# An antibody Fv against ribosomal protein uL23

The binder covers a broad surface of bacterial large ribosomal subunit protein uL23: an isoleucine-rich stretch near the N-terminus, a segment rich in lysine and arginine, and part of the C-terminal tail.

Target: MMTAQEIIIRPIITEKSNMAVAEGKYTFEVAKEASKTEVKKAVEQLFNVKVVSVNTVSMPGKQKRMGVHTGKTPDWKKAIVKIDTNPSEETYLQKGGKSTTTNKKYNTEIADFNPQV

Starting design: VH: EVQLVESGGGLVQPGGSLRLSCAASGFTFSLADMNWVRQAPGKGLEWVGEIEPYAYKYTTHYAESVKGRFTISRDDSKNSLYLQMNSLKTEDTAVYYCAREVMIMLPGDKLVYYIDPWGQGTTVTVSS VL: DIVMTQTPLSLSVTPGQPASISCKSSQSLVGENYANQLNWVLQKPGQSPQRLIYEASNRFSGVPDRFSGSGSGTDFTLKISRVEAEDVGVYYCMQLLDFLTFGQGTKLEIK

Computed backbone of the complex, before any changes:
């Protein structure tokens, strides 16, 4: 089982990042083996956000940090993650089947993707 | 606001050691590729080395001029990057910058990388 | 290592006049799944480097439109259409296709 730190590799800034971030959408390089559910849990754990949806795209290998004289890197995966920018109370099931509402405070953005000043 | 603040510079004799720190804020440090870059007095910029994020096992790479003498490390729980400099030489005299590498995806899924931000630098002077 | 060569190394310009800086790489800066890995930075006197241009021609937010970059592969140019006093400093090209390397720098001064 991969940890959140093994699943989420690095942020990817896209050309439309300002618009995407305003809609609560963030793109990450993720572990090739990670499922959408694993990505959702990892992003929620790392950033304390509520994830609404995850879409993944398989990407061909790339060349960086290995020099122009080395072979291609392995194929990789990007994930487009949408968060809830206005989260409300979250309800949990507890012992005995009863639900409990919590005032858990979620972040409404992820700082890595914010435009600089 | 994304910030990098270096510290730990000073005067040291040849053969000595010094440890530089870089404090990061305003971004998720644990996901960032980080670089050290130096600038000798009156000279241009020279790359010192890099360290990759946790998912890439904190792999480090160094310029040939410092390999074996300098060690880059990080503590993601403290949002801190470090440069341990051993066996210092007078030619290591420089302002040392930490710098964050960012990955951008352009149309057609083409990747490009840039450096932002740069820290303000900390000065290391190696002299007798 | 990829060697970056800038010309000229020094440039003295009357305010309001254009300036042009050349950067040549020892290898093509376009790789598999990569656009041109060429950046320009400016180091003003007494300051740390600051970003200007990424991917050869894209200005960062807040960079005046009098700055423009062009070129591809191995040959790149930074142009300033009308030099202003705040443009003084040292301009570096740098590549990120492989381990980071810099040009020698071009010092821009005002006459």
């Amino acid at each position: 089982m991969m940890t959140a730190q093994e699943i989420i590799i690095r942020p990817i800034i896209t050309e439309k990042s300002n618009m995407a971030v305003a809609e609560g959408k963030y793109t990450f390089e993720v572990a090739k083996e990670a499922s959408k559910t694993e990505v959702k849990k990892a992003v929620e754990q790392l950033f304390n956000v509520k994830v609404v949806s995850v879409n993944t795209v398989s990407m061909p290998g790339k060349q960086k940090r290995m020099g122009v004289h080395t072979g291609k890197t392995p194929d990789w995966k990007k994930a487009i993650v949408k968060i809830d920018t206005n989260p409300s109370e979250e309800t949990y099931l507890q012992k005995g089947g009863k639900s409990t509402t919590t005032n858990k405070k979620y972040n409404t953005e992820i700082a890595d993707f914010n435009p600089q000043v | 606001e994304v910030q990098l603040v270096e510290s730990g510079g000073g005067l040291v004799q040849p053969g000595g050691s010094l440890r530089l720190s870089c404090a990061a804020s305003g971004f998720t440090f644990s996901l960032a590729d980080m670089n050290w870059v130096r600038q000798a007095p009156g000279k241009g910029l020279e790359w010192v080395g890099e360290i990759e994020p946790y998912a890439y096992k904190y792999t480090t790479h160094y310029a040939e001029s410092v390999k074996g003498r300098f060690t880059i490390s990080r503590d993601d729980s403290k949002n801190s990057l470090y440069l341990q400099m051993n066996s210092l030489k007078t030619e290591d005299t420089a302002v040392y910058y930490c710098a964050r590498e960012v990955m951008i995806m352009l149309p057609g899924d083409k990747l490009v990388y840039y450096i932002d931000p740069w820290g303000q630098g900390t000065t290391v002077t190696v002299s007798s | 290592d990829i060697v970056m060569t800038q010309t000229p190394l020094s440039l003295s310009v009357t305010p309001g006049q254009p300036a042009s800086i050349s950067c040549k790489s020892s290898q093509s800066l376009v790789g598999e799944n990569y656009a041109n890995q060429l950046n320009w930075v400016l180091q003003k006197p007494g300051q740390s480097p600051q970003r200007l241009i990424y991917e050869a021609s894209n200005r960062f937010s807040g960079v005046p439109d009098r700055f423009s970059g062009s070129g591809s592969g191995t040959d790149f140019t930074l142009k300033i259409s009308r030099v202003e006093a705040e443009d003084v400093g040292v301009y570096y090209c740098m590549q990120l296709l492989d381990f980071l390397t810099f040009g020698q720098g071009t010092k821009l001064e005002i006459k």

Every structure and outcome here is a computed prediction, untested by experiment. Numbering is sequential along each chain. Binder residues are marked VH or VL, and unmarked residues belong to the target. Each candidate is built on, and compared with, the best design so far, called the incumbent.

## 1. VH Glu52 to Arg, VL Asp98 to Tyr

Would you keep this candidate or drop it? Drop it; predicted binding suffers badly.

In the starting design, VL Asp98 hydrogen-bonds to the backbone of Gly67, while VH Glu52 has no stable contact. The candidate cannot be placed reliably on the target, so contacts cannot explain the result. Removing two acids and adding an arginine may suit this basic surface poorly.

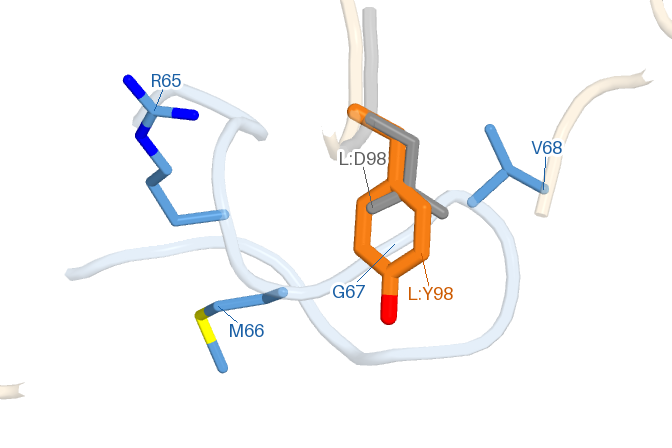
VL Asp98 (gray) to Tyr (orange), overlaid on the earlier pose, with target Arg65, Met66, Gly67 and Val68 in blue. Dashes in these pictures mark polar contacts in a single prediction; the text counts only contacts that most of the models share.

## 2. VH Asp116 to Leu, VL Leu97 to Tyr

Would this candidate bind more weakly than the incumbent, or more strongly? Much more strongly, by prediction, and it becomes the incumbent.

VL Leu97 only grazes Gln63 and Lys64, whereas the tyrosine lies against Lys62 and makes backbone-mediated hydrogen bonds with Lys62 and Gln63. VH Leu116 brushes Pro115 and Gln116, where the aspartate has no steady partner. Better anchoring of CDR-L3 may outweigh two lost salt bridges to Arg65, but neither mutation is tested alone.

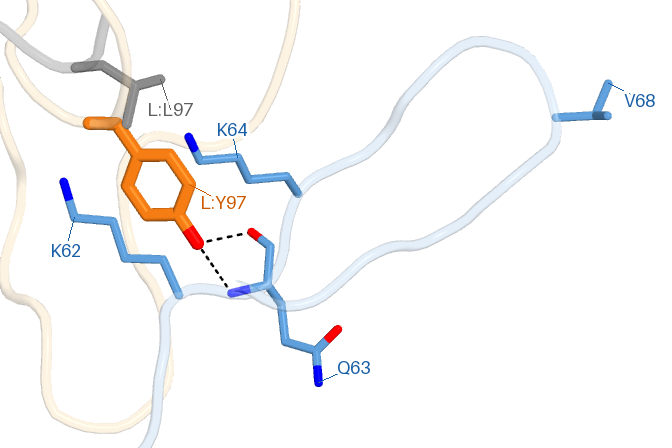
VL Leu97 to Tyr, with target Lys62, Gln63, Lys64 and Val68.

## 3. VH Ala55 to Asn, VH Ile104 to Met

How would you describe the impact on binding? Strongly negative in the model, so the incumbent stays.

VH Asn55 keeps the alanine's contacts with Glu6 and Ile9 and adds hydrogen bonds to the backbone of Gln5 and Ile8. VH Met104 reaches beyond Ile13 to Thr14, Glu15 and Val117. However, their neighbors lose packing against Glu29, Thr14 and Glu15, suggesting that the new side chains disturb a close fit.

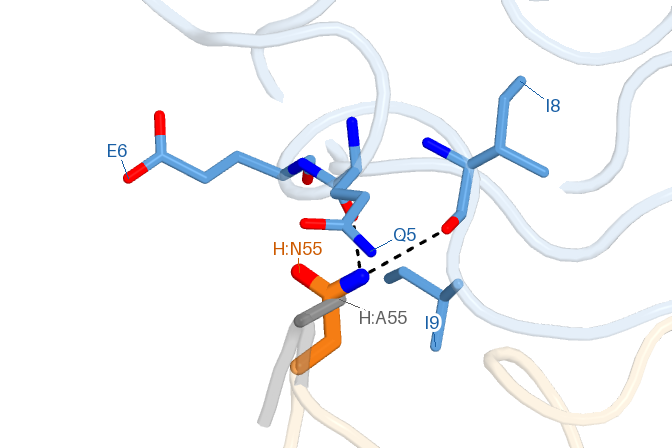
VH Ala55 to Asn, with target Gln5, Glu6, Ile8 and Ile9.

## 4. VH Arg100 to Tyr, VH Asp109 to Tyr

Does this candidate lose or gain affinity? It loses predicted affinity and is set aside.

Two salt bridges disappear: VH Arg100 with Asp112, and VH Asp109 with Lys78. The tyrosines only skim Pro11 and Lys78, respectively. Neutral rings cannot replace charge pairing, which plausibly accounts for the loss, though each mutation's share is unknown.

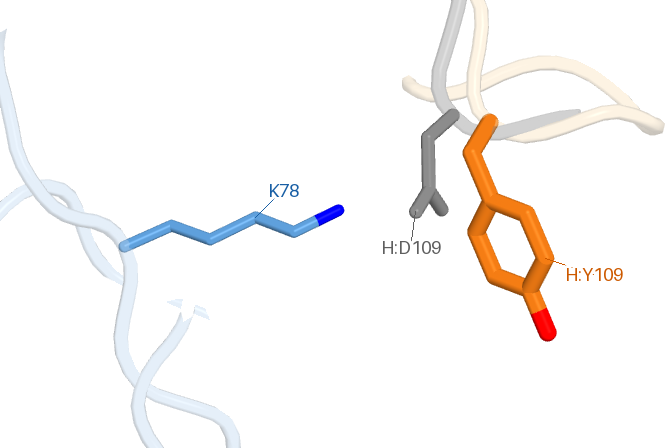
VH Asp109 to Tyr, with target Lys78.

## 5. VH Met103 to Gln, VL Asn33 to Tyr

Judge this candidate: does binding drop? Yes, modelled binding drops, and the incumbent stands.

VH Gln103 preserves the backbone hydrogen bond with Ile13 but trades the methionine's packing on Ile12 for Arg10. VL Tyr33 touches Pro60 and Lys62 in place of Met59 and Pro60. CDR-H2 also loses contact with Glu6 and Glu29, so the cost may depend on the surrounding interface.

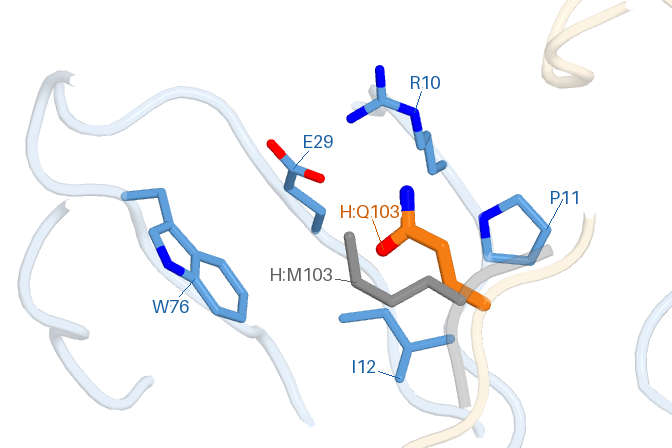
VH Met103 to Gln, with target Arg10, Pro11, Ile12, Glu29 and Trp76.

## 6. VH Leu31 to Phe, VH Tyr114 to Ile

Is this pair one to keep or to drop? Keep it; predicted binding improves, making this the incumbent.

VH Leu31 rests on Ile8 and Pro11, and the larger phenylalanine also covers Ile9, Arg10 and Phe47. VH Ile114 gives up the tyrosine's contact with Val117, and the bridge from VH Arg100 to Asp112 goes too. It is tempting to credit the ring on this largely nonpolar patch, but either mutation could be responsible.

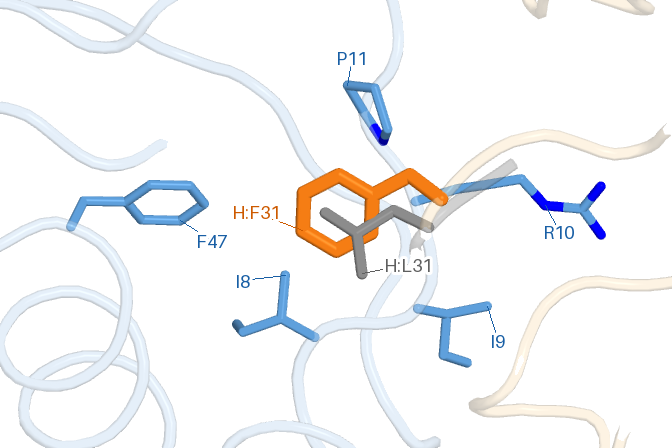
VH Leu31 to Phe, with target Ile8, Ile9, Arg10, Pro11 and Phe47.

## 7. VH Phe31 to Leu, VH Tyr56 to Arg

Should we expect weaker or stronger binding? Stronger, as computed, and this candidate takes over as incumbent.

VH Leu31 returns to touching just Ile8 and Pro11, so the ring is dispensable here. VH Arg56 retains the tyrosine's packing on Ile9, loses its hydrogen bond to Glu29 and brings positive charge near Arg10. That looks unfavorable, but VH Glu52 now forms a salt bridge with Arg10, which may compensate.

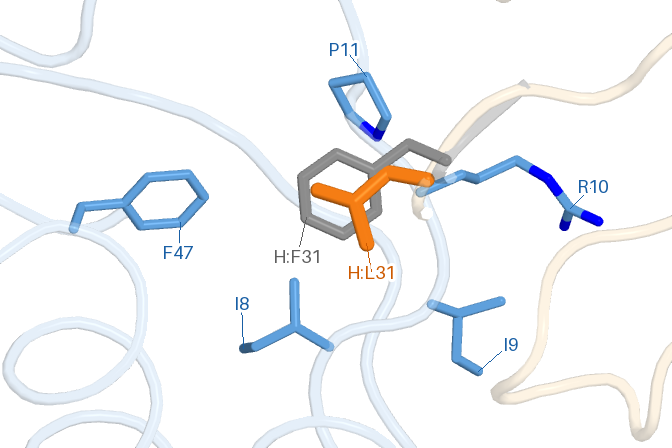
VH Phe31 to Leu, with target Ile8, Ile9, Arg10, Pro11 and Phe47.

## 8. VH Leu31 to Met, VL Glu32 to Lys

What impact do these mutations have on binding? A negligible one, by prediction; the incumbent remains.

VH Met31 adds Phe47 to the leucine's contacts. VL Lys32 leans on Pro60 just as the glutamate does, suggesting that this contact depends little on charge. The bridge between VH Glu52 and Arg10 is lost without evident net cost.

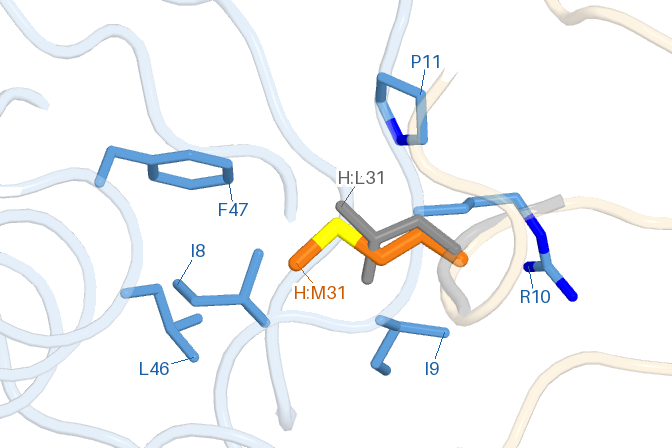
VH Leu31 to Met, with target Ile8, Pro11, Leu46 and Phe47.

## 9. VL Tyr34 to Ile, VL Leu96 to Asp

Can you tell whether affinity is lost or gained? Neither is predicted, and the pair is not carried forward.

VL Leu96 scarcely reaches Lys62, whereas the aspartate forms salt bridges with Lys64 and Arg65. Meanwhile, VL Ile34 loses most of the tyrosine's packing on Lys62, and its neighbors release Pro60. Better charge pairing and poorer packing may cancel.

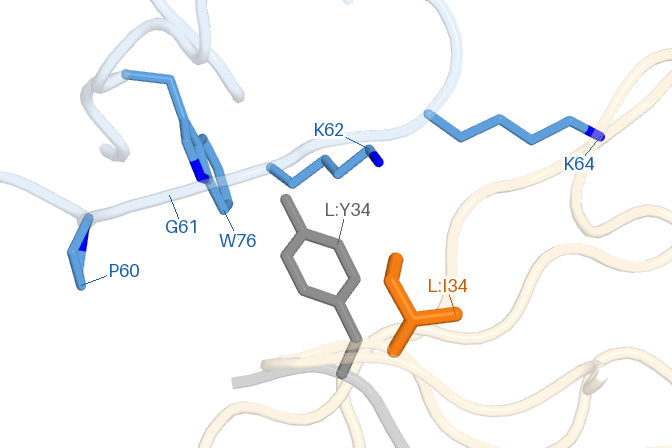
VL Tyr34 to Ile, with target Pro60, Gly61, Lys62, Lys64 and Trp76.

## 10. VH Pro53 to Thr, VL Glu32 to Ser

Does binding fall with this pair? Yes, computed binding falls sharply, so the incumbent is retained.

VH Pro53 lightly touches Ile9 and Arg10, and the threonine only Ile9. VL Ser32 loses the glutamate's packing on Pro60 and merely grazes Gly61. Serine may be too short, or proline may be needed to shape CDR-H2; these modest contact changes do not settle which.

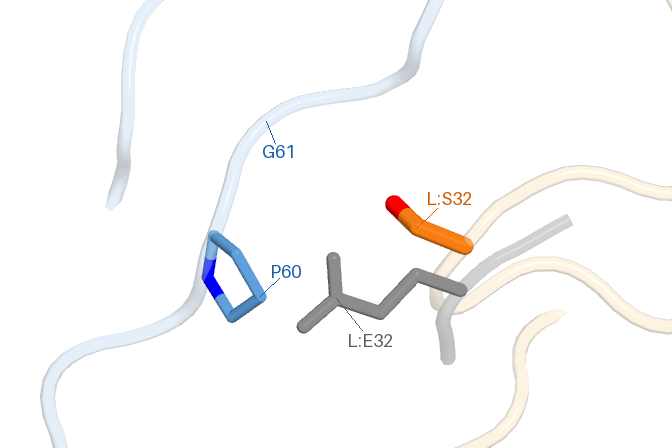
VL Glu32 to Ser, with target Pro60 and Gly61.

## 11. VH Leu31 to Met, VH Met103 to Pro

Would you adopt this candidate or discard it? Either way; predicted binding hardly shifts, and the incumbent stays.

VH Met31 again adds Phe47. VH Pro103 loses the methionine's contact with Trp76 but keeps Arg10, Ile12 and the backbone hydrogen bond with Ile13. Proline has no amide hydrogen, yet its carbonyl can still accept a bond, which may be why it is tolerated.

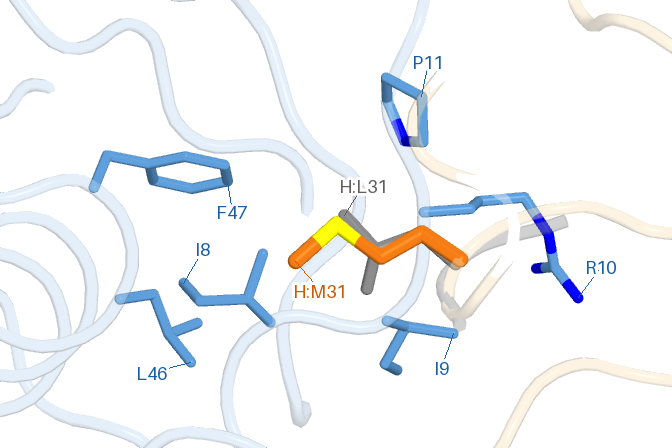
VH Leu31 to Met, with target Ile8, Pro11, Leu46 and Phe47.

## 12. VH Met103 to Gln, VL Asn33 to Tyr

On the present incumbent, does this pair weaken or strengthen binding? Probably neither; the predictions are roughly equal, and nothing is carried forward.

VH Gln103 gives up Ile12 and Trp76 while holding Arg10 and the backbone bond with Ile13. VL Tyr33 rests on Pro60, as the asparagine does. The same mutations are unfavorable in candidate 5, so their effect appears to depend on the rest of the binder.

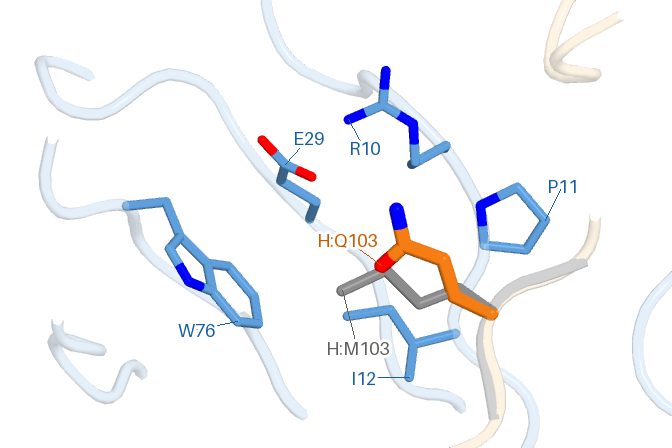
VH Met103 to Gln, with target Arg10, Pro11, Ile12, Glu29 and Trp76.

## 13. VH Asp109 to Ile, VL Ser61 to His

How would you rate the effect on binding? Strongly negative, as modelled; the candidate is dropped.

VL His61 keeps the serine's backbone bond with Val117 and adds packing and a hydrogen bond with Gln116. VH Ile109, however, cannot form the aspartate's salt bridge with Lys78. Candidate 4 loses the same bridge, making it a likely cause, although neither candidate isolates it.

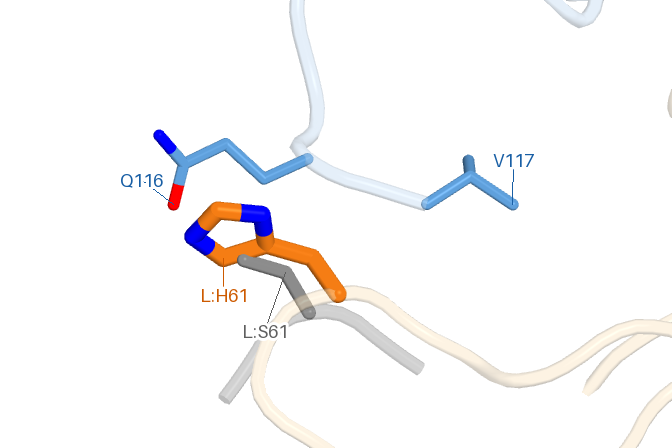
VL Ser61 to His, with target Gln116 and Val117.

## 14. VH Leu31 to Phe, VH Leu111 to Trp

Is affinity gained or lost here? Much predicted affinity is lost, and the incumbent holds.

VH Phe31 adds Leu46 and Phe47 to the leucine's contacts, and VH Trp111 extends beyond Trp76 to Met59 and Lys62. Elsewhere, contacts with Arg10 and Glu6 are lost. Since VH Phe31 is accommodated in candidate 6, suspicion falls on the bulky tryptophan, which may displace CDR-H3.

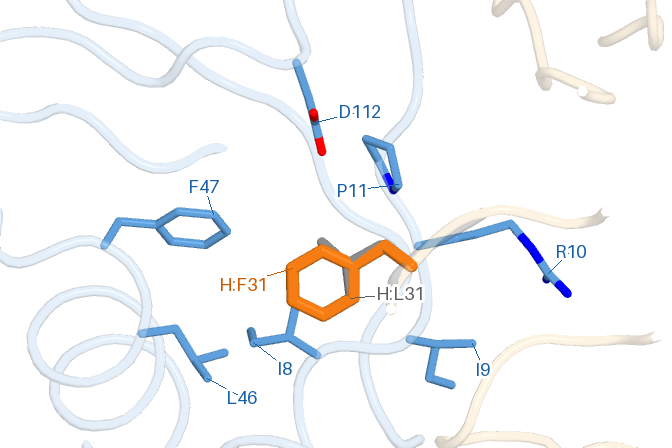
VH Leu31 to Phe, with target Ile8, Pro11, Leu46 and Phe47.

## 15. VH Ile104 to Leu, VL Phe60 to Arg

In your judgment, does binding decline? No, it holds steady in the model, leaving the incumbent in place.

VH Leu104 keeps the isoleucine's contact with Ile13 and adds Thr14 and Val117. VL Arg60 lies against Val117 as the phenylalanine does, perhaps using its aliphatic stem. Unlike in candidate 3, the surrounding contacts are undisturbed.

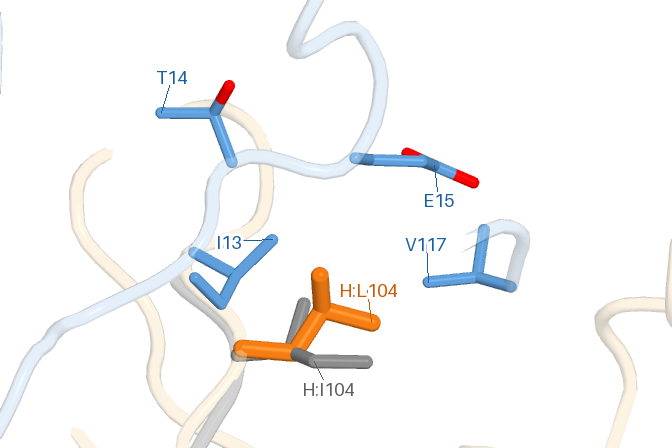
VH Ile104 to Leu, with target Ile13, Thr14, Glu15 and Val117.

## 16. VH Tyr113 to Phe, VL Asp98 to Thr

Would you keep these mutations or drop them? Drop them; predicted binding suffers.

Either ring at VH position 113 only brushes Lys62. VL Asp98 packs against Lys64 and forms a salt bridge with it, while the threonine finds no lasting partner. The missing charge is the likelier cause, though the lost tyrosine hydroxyl may contribute.

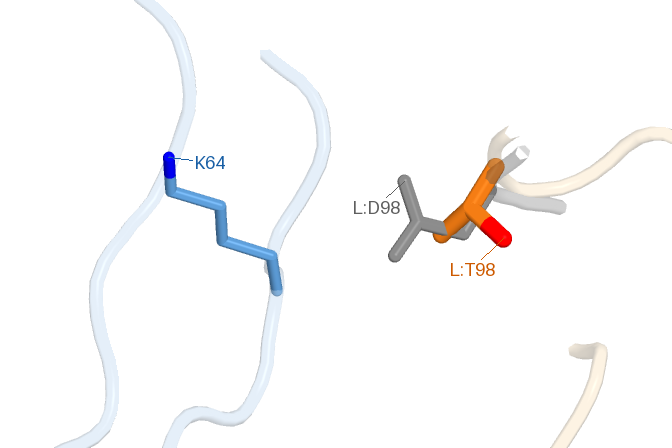
VL Asp98 to Thr, with target Lys64.

## What this target wants from a binder

The best design is candidate 7, predicted to bind far better than the start, with a confidently modelled interface. It carries VH Tyr56 to Arg, VH Tyr114 to Ile, VH Asp116 to Leu and VL Leu97 to Tyr.

Final design: VH: EVQLVESGGGLVQPGGSLRLSCAASGFTFSLADMNWVRQAPGKGLEWVGEIEPYARKYTTHYAESVKGRFTISRDDSKNSLYLQMNSLKTEDTAVYYCAREVMIMLPGDKLVYIILPWGQGTTVTVSS VL: DIVMTQTPLSLSVTPGQPASISCKSSQSLVGENYANQLNWVLQKPGQSPQRLIYEASNRFSGVPDRFSGSGSGTDFTLKISRVEAEDVGVYYCMQLYDFLTFGQGTKLEIK

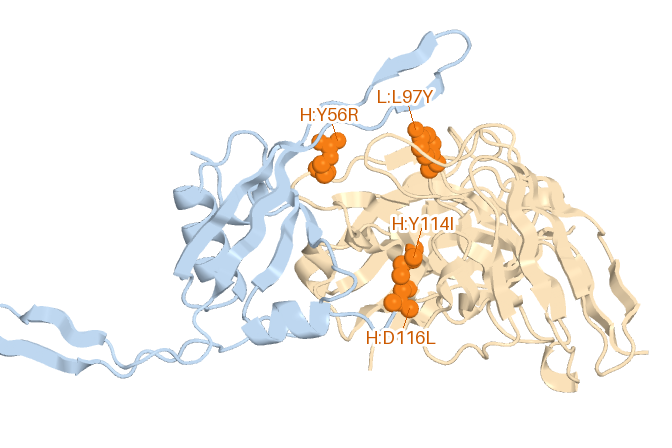
The final complex, with the target pale blue, the binder pale orange and side chains that differ from the start as orange spheres.

The predictions favor a CDR-H3 whose backbone, at VH positions 103 and 105, pairs with Ile13 and Glu15, while moderately sized nonpolar side chains cover Ile12, Ile13 and Trp76. Around this core they favor acids facing the target's basic residues: VH Asp109 at Lys78, VL Asp98 at Lys64, and VH Asp33 and VH Glu52 at Arg10. VL Tyr97 against Lys62 and VH Leu116 beside Pro115 are favored together. At VH position 31, leucine is enough to cover Ile8 and Pro11.

Because the mutations come in pairs, advice on single positions is inferred. The predictions argue against removing the acids at VH 52, VH 109 or VL 98, and for caution in enlarging VH Ala55 or VH Leu111, replacing VH Pro53 or shortening VL Glu32. Extra contacts alone do not ensure better predicted binding, especially when neighboring residues lose theirs.